Biochemist: The site on our target, the protein component of bacterial ribonuclease P, mixes positively charged arginines and lysines with exposed isoleucines. How does a 64-residue helical minibinder accommodate both charge and grease?

Target: MREYSFPKSHRIKKRRDYIELSKSGNRIQDRYFIVLYKKNQLLGSRLGITVSKKVGGAVNRNRLKRIIREAYRLNRKHLTEHIDINIIVKKLASNIQFEIVLPSLKTILDRACEKK

Starting binder: SDEEMFERLYDIVYSTLQEQDEDPDESEAREIAEILLDLVKEMRNGNIDFDDIIDIFDAIFIDQ

The two are predicted to dock like this:
Amino acid sequence: MREYSFPKSHRIKKRRDYIELSKSGNRIQDRYFIVLYKKNQLLGSRLGITVSKKVGGAVNRNRLKRIIREAYRLNRKHLTEHIDINIIVKKLASNIQFEIVLPSLKTILDRACEKK
Amino acid sequence: SDEEMFERLYDIVYSTLQEQDEDPDESEAREIAEILLDLVKEMRNGNIDFDDIIDIFDAIFIDQ
Repeated sequence: MREYSFPKSHRIKKRRDYIELSKSGNRIQDRYFIVLYKKNQLLGSRLGITVSKKVGGAVNRNRLKRIIREAYRLNRKHLTEHIDINIIVKKLASNIQFEIVLPSLKTILDRACEKK
Repeated sequence: SDEEMFERLYDIVYSTLQEQDEDPDESEAREIAEILLDLVKEMRNGNIDFDDIIDIFDAIFIDQ
């Protein structure tokens, strides 16, 4: 049986959810990412990844989503709460590699879970 | 003034919603405009730049 893709229940899908994240004021950013997050009352954390067309073409945007999902998957075991997270990719991250994404997201997720 | 900026932001948000659907929700447009107004104030304080505001705005509207 083949390993499956990121489950749909772990994804933020509705505009209402993105509005609520943006209203919450919980924002952490660095030179590559803006991360919006909010504690949820669901059975697990949910991930959104925003890569606008200004960051790159469709192939590159899909590459960025894939490496960010993988970095999130490796770091999510450190999450101490169920949170909704939208990772917004800045233009400067257009050519970012997994080796930079992985530690960057670890630092961001650690900070998000430490805030009360 | 904040009132004039809100009205401009509301018009932009409402137009963006119209491009995506036939019948925009005015309450939703108001909420998004309030978010954008707060971000403009953070930009004035030097906490984010205009590109950050565009990125956050896009995140609300990009098809998921």

Structural biologist: All structures here, and all verdicts on binding, are computed rather than measured. Each variant mutates the parent, meaning the best binder so far.

Biochemist: Binder E31 forms salt bridges with target R16 and K23, A59 rests on target T50 and I88, and F61 grazes target R15. What is the expected effect of E31->Y + A59->Q + F61->W?

Structural biologist: Binding is expected to diminish greatly. No reliable pose emerges, so contacts cannot tell us which mutation is responsible.

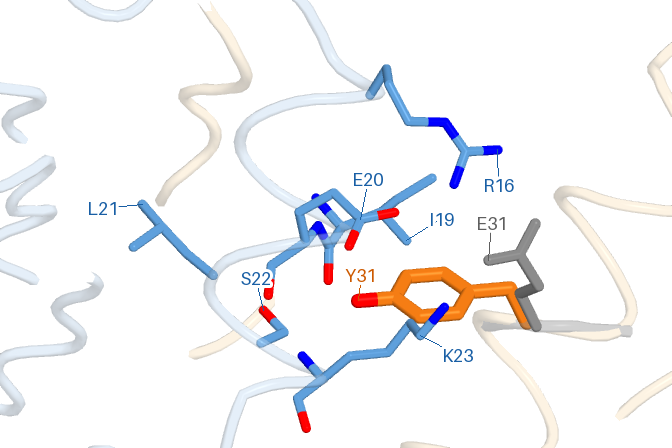
E31->Y overlaid on the parent's pose near target R16, E20 and K23, with the old side chain gray, the new orange and target residues blue. Only one of the repeated predictions is pictured each time, with dashes for its possible hydrogen bonds; the description keeps to bonds found in a majority of the models.

Biochemist: Binder I35 lies against target I19, S22 and K23. Does I35->V cost us anything?

Structural biologist: No, predicted binding holds, and the parent stays. Valine keeps target S22 and K23, suggesting the I19 contact is dispensable here.

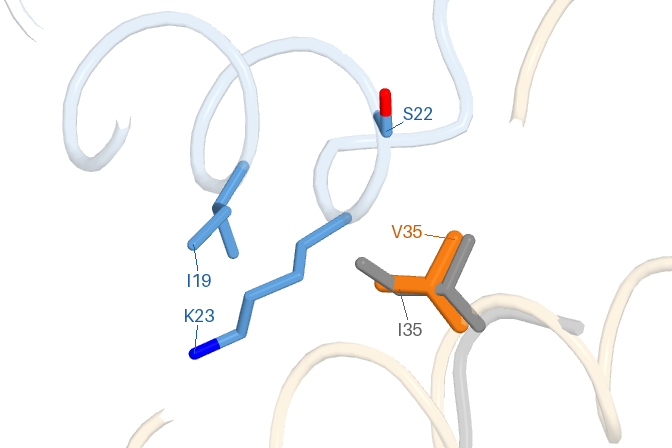
I35->V beside target I19, S22 and K23.

Biochemist: Binder I54 skims target K54, I56 meets target I34, and A59 sits on target T50 and I88. Characterise I54->L + I56->V + A59->N.

Structural biologist: Impaired binding is predicted. N59 hydrogen-bonds to target T50 and N86, but V56 makes only glancing contacts and L54 none that persist. Looser packing may outweigh the new bonds.

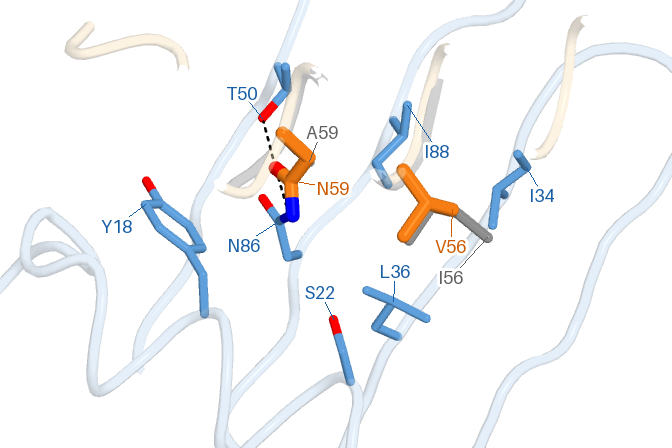
A59->N and I56->V near target I34, T50, N86 and I88.

Biochemist: Binder E31 pairs with target R16 and K23, but lies near the like-charged E20. Gain, loss or no change from E31->H?

Structural biologist: A predicted loss. Histidine only brushes target I19 and K23. The salt bridges probably matter more than relief from repulsion.

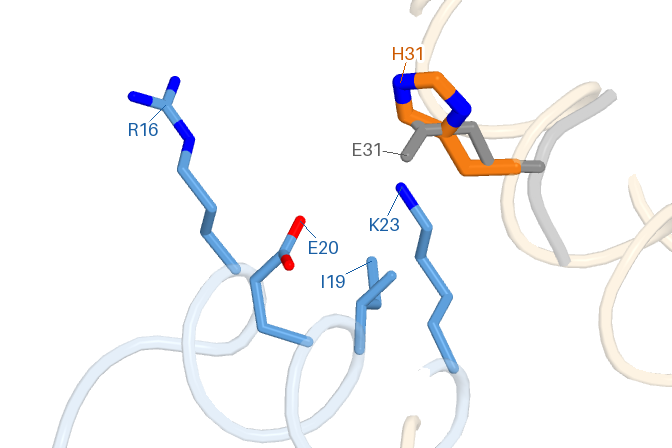
E31->H among target R16, I19, E20 and K23.

Biochemist: Binder I32 and I35 share target I19, while D55 bridges to target K54 and touches I88. Does I32->F + I35->S + D55->W bring stronger binding?

Structural biologist: No, modelled binding weakens. F32 adds target Y18, and W55 spreads across target S52, K54, V55, K90 and K91. However, S35 scarcely makes contact, the binder shifts, and its E31 loses target R16, which may cancel those gains.

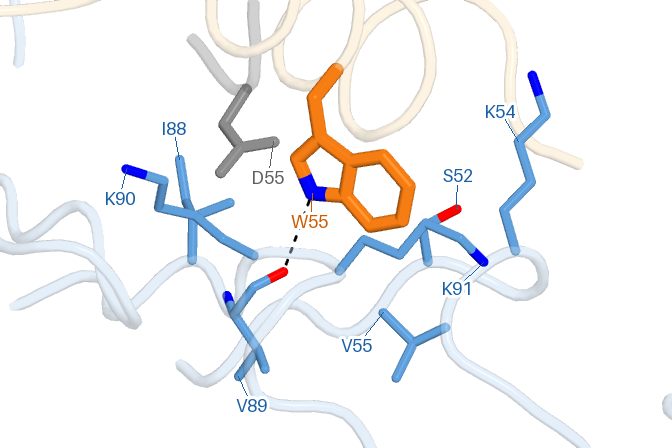
D55->W with target S52, K54, V89, K90 and K91.

Biochemist: Binder I62 lies on target T50 and S52, I35 reaches target I19, and I54 skims target K54. Does I35->V + I54->V + I62->M damage the interface?

Structural biologist: No, binding likely holds in the model, and the parent stays. M62 contacts target V51 and S52, while the valines let go of target I19 and K54. These conservative swaps seem tolerated together.

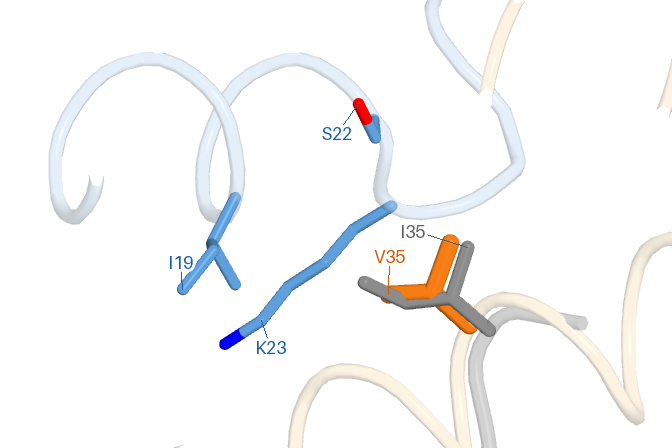
I35->V against target I19, S22 and K23.

Biochemist: What should we expect from D55->I, given that aspartate's salt bridge with target K54?

Structural biologist: Diminished binding is expected. I55 leans on target K90, and binder D58 takes over the bridge, but binder Q64 loses target Y18. These contacts don't clearly explain the decline.

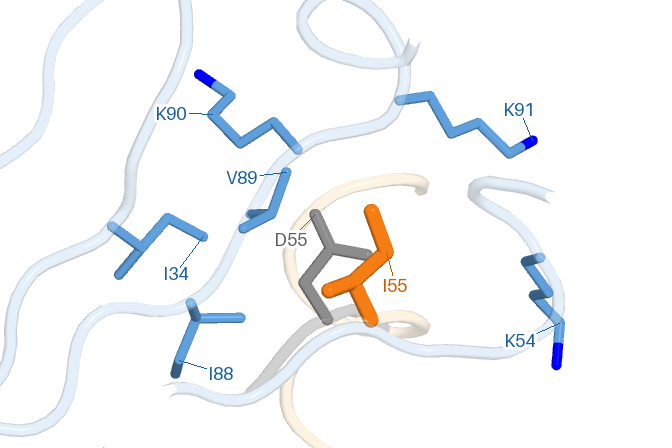
D55->I near target K54, I88 and K90.

Biochemist: Binder I48, in a loop, lightly touches target R27 and Q29. Is there a cost to I48->V?

Structural biologist: None is predicted, and the parent stays. Valine makes the same faint contacts, so the extra carbon probably contributes little.

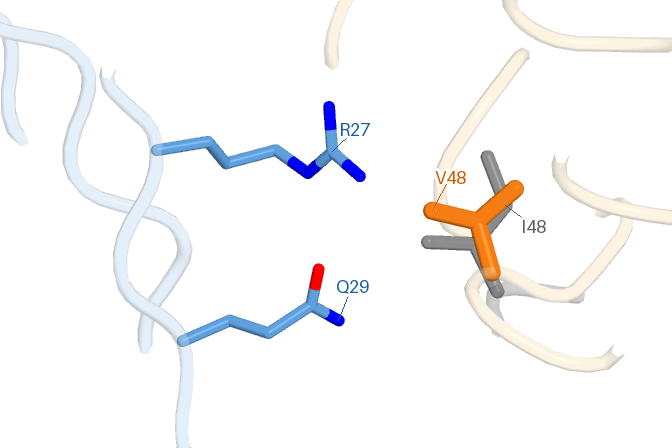
I48->V beside target R27 and Q29.

Biochemist: Binder A59, in helix 3, faces target T50 and I88. How would you characterise A59->Y?

Structural biologist: Severely impaired binding, by prediction. Tyrosine adds target Y18 and L36 and hydrogen-bonds to N86, yet binder I35 loses target K23 and binder I62 loses target S52. The ring may be too bulky for its neighbours to settle.

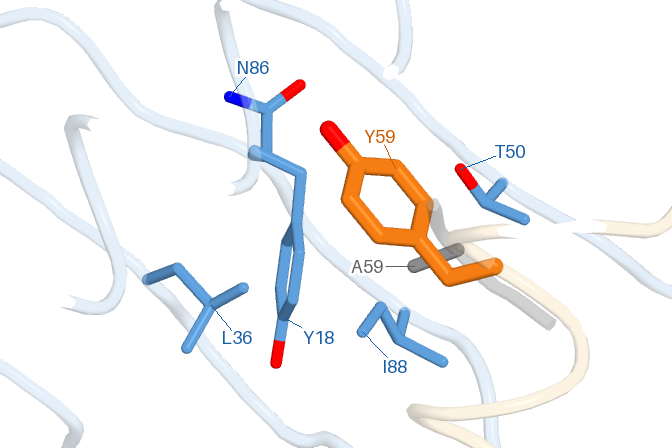
A59->Y among target Y18, L36, T50, N86 and I88.

Biochemist: Binder I35 touches target K23 as well as I19 and S22. Gain, loss or no change from I35->E?

Structural biologist: A computed loss. Glutamate hydrogen-bonds to target S22 and lies against K23 without a salt bridge. Valine gave up target I19 harmlessly, so the likelier cost is partly burying a charge.

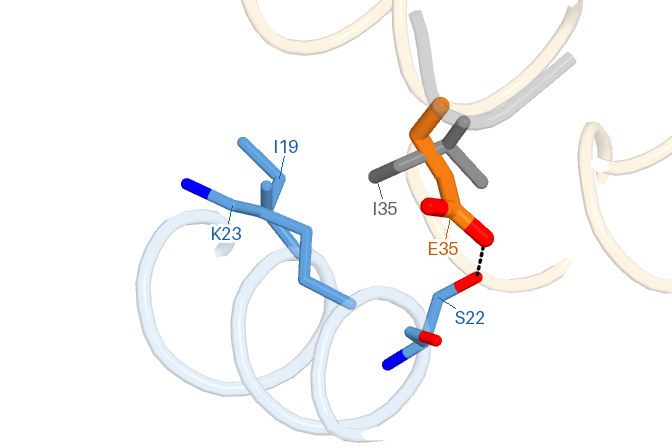
I35->E beside target I19, S22 and K23.

Biochemist: The binder's terminal Q64 rests on target Y18. Does Q64->H strengthen binding?

Structural biologist: Yes, stronger binding is predicted, and this becomes the parent. Histidine only grazes target I12 and Y18, while binder I60 gains target S22. The benefit may be indirect; the contacts leave it unclear.

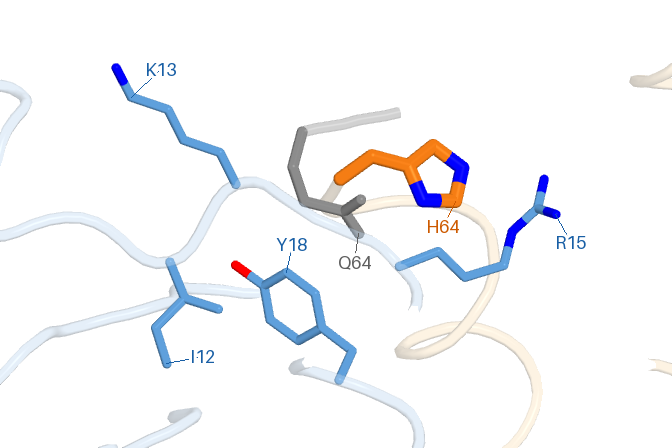
Q64->H near target I12 and Y18.

Biochemist: Binder E42 pairs with target R27, I60 covers target R15, I19 and S22, and H64 grazes target I12 and Y18. Does E42->W + I60->N + H64->Q harm the interface?

Structural biologist: Yes, predicted binding likely suffers badly. In a shifted pose, W42 lies across target R27 through Q29 and I34, N60 hydrogen-bonds to target T50 and N86, and Q64 to target Y18 and the I49 backbone. Surrendering a salt bridge, nonpolar packing and the histidine could all contribute.

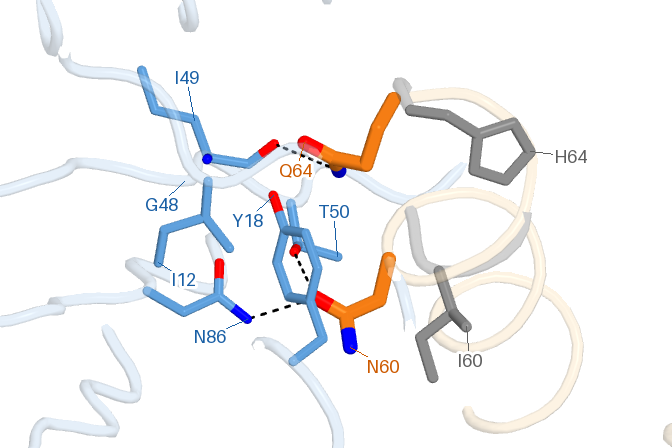
I60->N and H64->Q near target Y18, I49, T50 and N86, with the parent overlaid on the new pose.

Biochemist: Binder D21, in a loop, bridges to target R15. What is the expected effect of D21->S?

Structural biologist: Essentially none is expected, so the parent stays. Serine has no lasting contact, but binder E28 also pairs with that arginine and perhaps suffices.

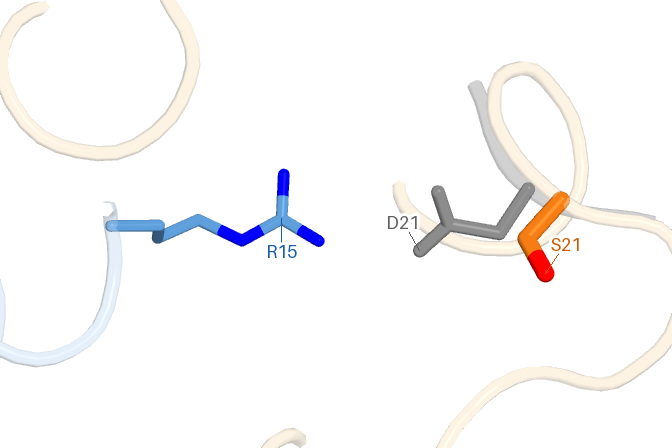
D21->S beside target R15.

Biochemist: Binder E28 and D55 bridge to target R15 and K54 respectively, and F61 grazes that arginine. Does E28->Q + D55->A + F61->Y cost anything?

Structural biologist: Yes, modelled binding drops. Q28 keeps target I19, A55 skims target I34 and I88, and Y61 still grazes target R15. Losing bridges with little new packing may be responsible, although binder D58 picks up target K54.

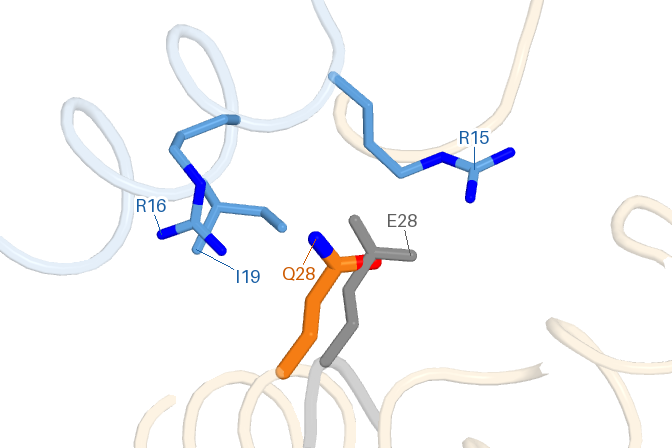
E28->Q near target R15, R16 and I19.

Biochemist: Take those same acids, plus binder L17, which brushes target R15. Characterise L17->M + E28->L + D55->Y.

Structural biologist: Binding is predicted to be about unchanged, and the parent stays. M17 disengages, L28 keeps target I19, and Y55 contacts target I34, K54, I88 and K90 and hydrogen-bonds to the K91 backbone. That packing, with new salt bridges from binder E22 and D58, may offset the lost charges.

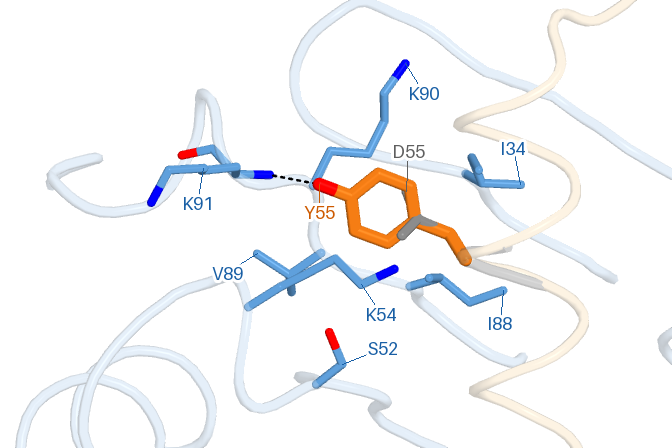
D55->Y among target I34, K54, I88, K90 and K91.

Biochemist: The parent's D55 still pairs with target K54. Gain, loss or no change from D55->L?

Structural biologist: A predicted gain, and it is carried forward. Leucine rests on target K90, binder I48 and I54 settle against target R27 and K54, and binder D58 hydrogen-bonds to target S52. Leucine may suit the helix better than beta-branched isoleucine, though that variant had a different parent.

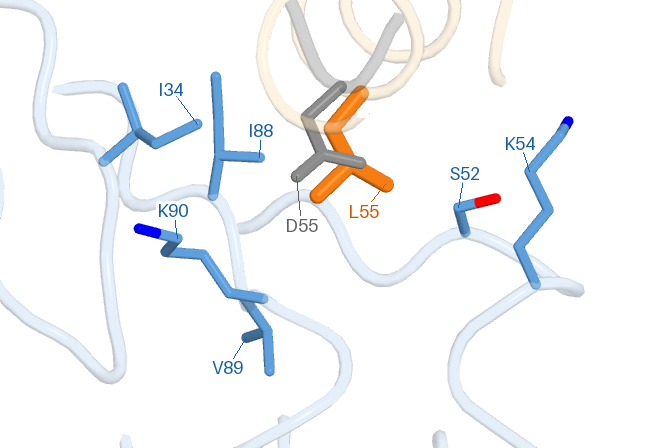
D55->L near target S52, K54, I88 and K90.

Biochemist: Binder Q18 has no stable contact, A59 sits on target T50 and I88, and I62 on target S52. Does Q18->E + A59->S + I62->M bring stronger binding?

Structural biologist: Yes, stronger binding is computed, making this the parent. S59 keeps alanine's contacts and hydrogen-bonds to target N86, M62 spans target T50, V51 and S52, and E18 remains unengaged. Serine plausibly adds a bond without crowding, but no mutation can be credited alone.

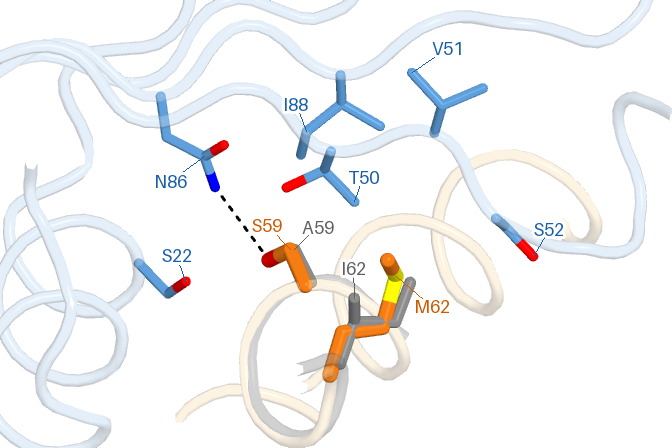
A59->S and I62->M with target T50, V51, S52, N86 and I88.

Biochemist: Which design is best overall?

Structural biologist: The one carrying Q18->E + D55->L + A59->S + I62->M + Q64->H. It is predicted to bind far better than the start, with a confidently modelled interface.

Its sequence: SDEEMFERLYDIVYSTLEEQDEDPDESEAREIAEILLDLVKEMRNGNIDFDDIILIFDSIFMDH

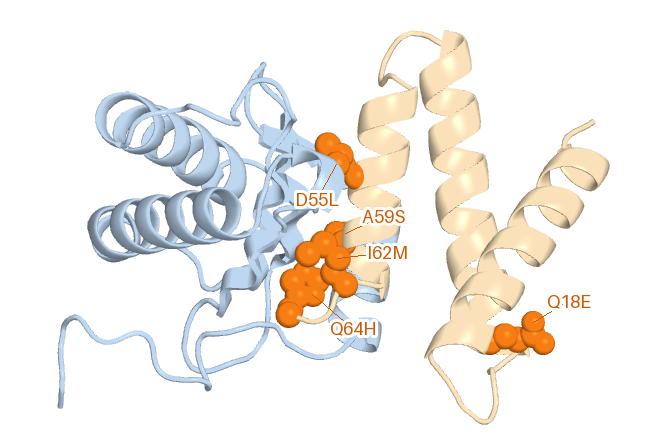
The final complex, with the target pale blue, the binder pale orange and side chains that differ from the start as orange spheres.

Biochemist: So what does this target want from a binder?

Structural biologist: The predictions favor acids around a nonpolar centre. Binder E28, E31, E42, D52 and D58 meet target R15, R16, K23, R27, K90 and K54, with the clearest evidence for E31. Binder I32 and I35 cover target I19, I56 covers target I34 and L36, and I60 lies along target R15.

They also favor leucine at binder position 55, a small alanine or serine at 59, and histidine at 64. Valine is tolerated at 35, and methionine fits at 62. They disfavor removing the acid at 31, adding one at 35, isoleucine at 55 and a bulky ring at 59. Extra contacts alone are a poor guide, since several variants gain them while predicted binding falls.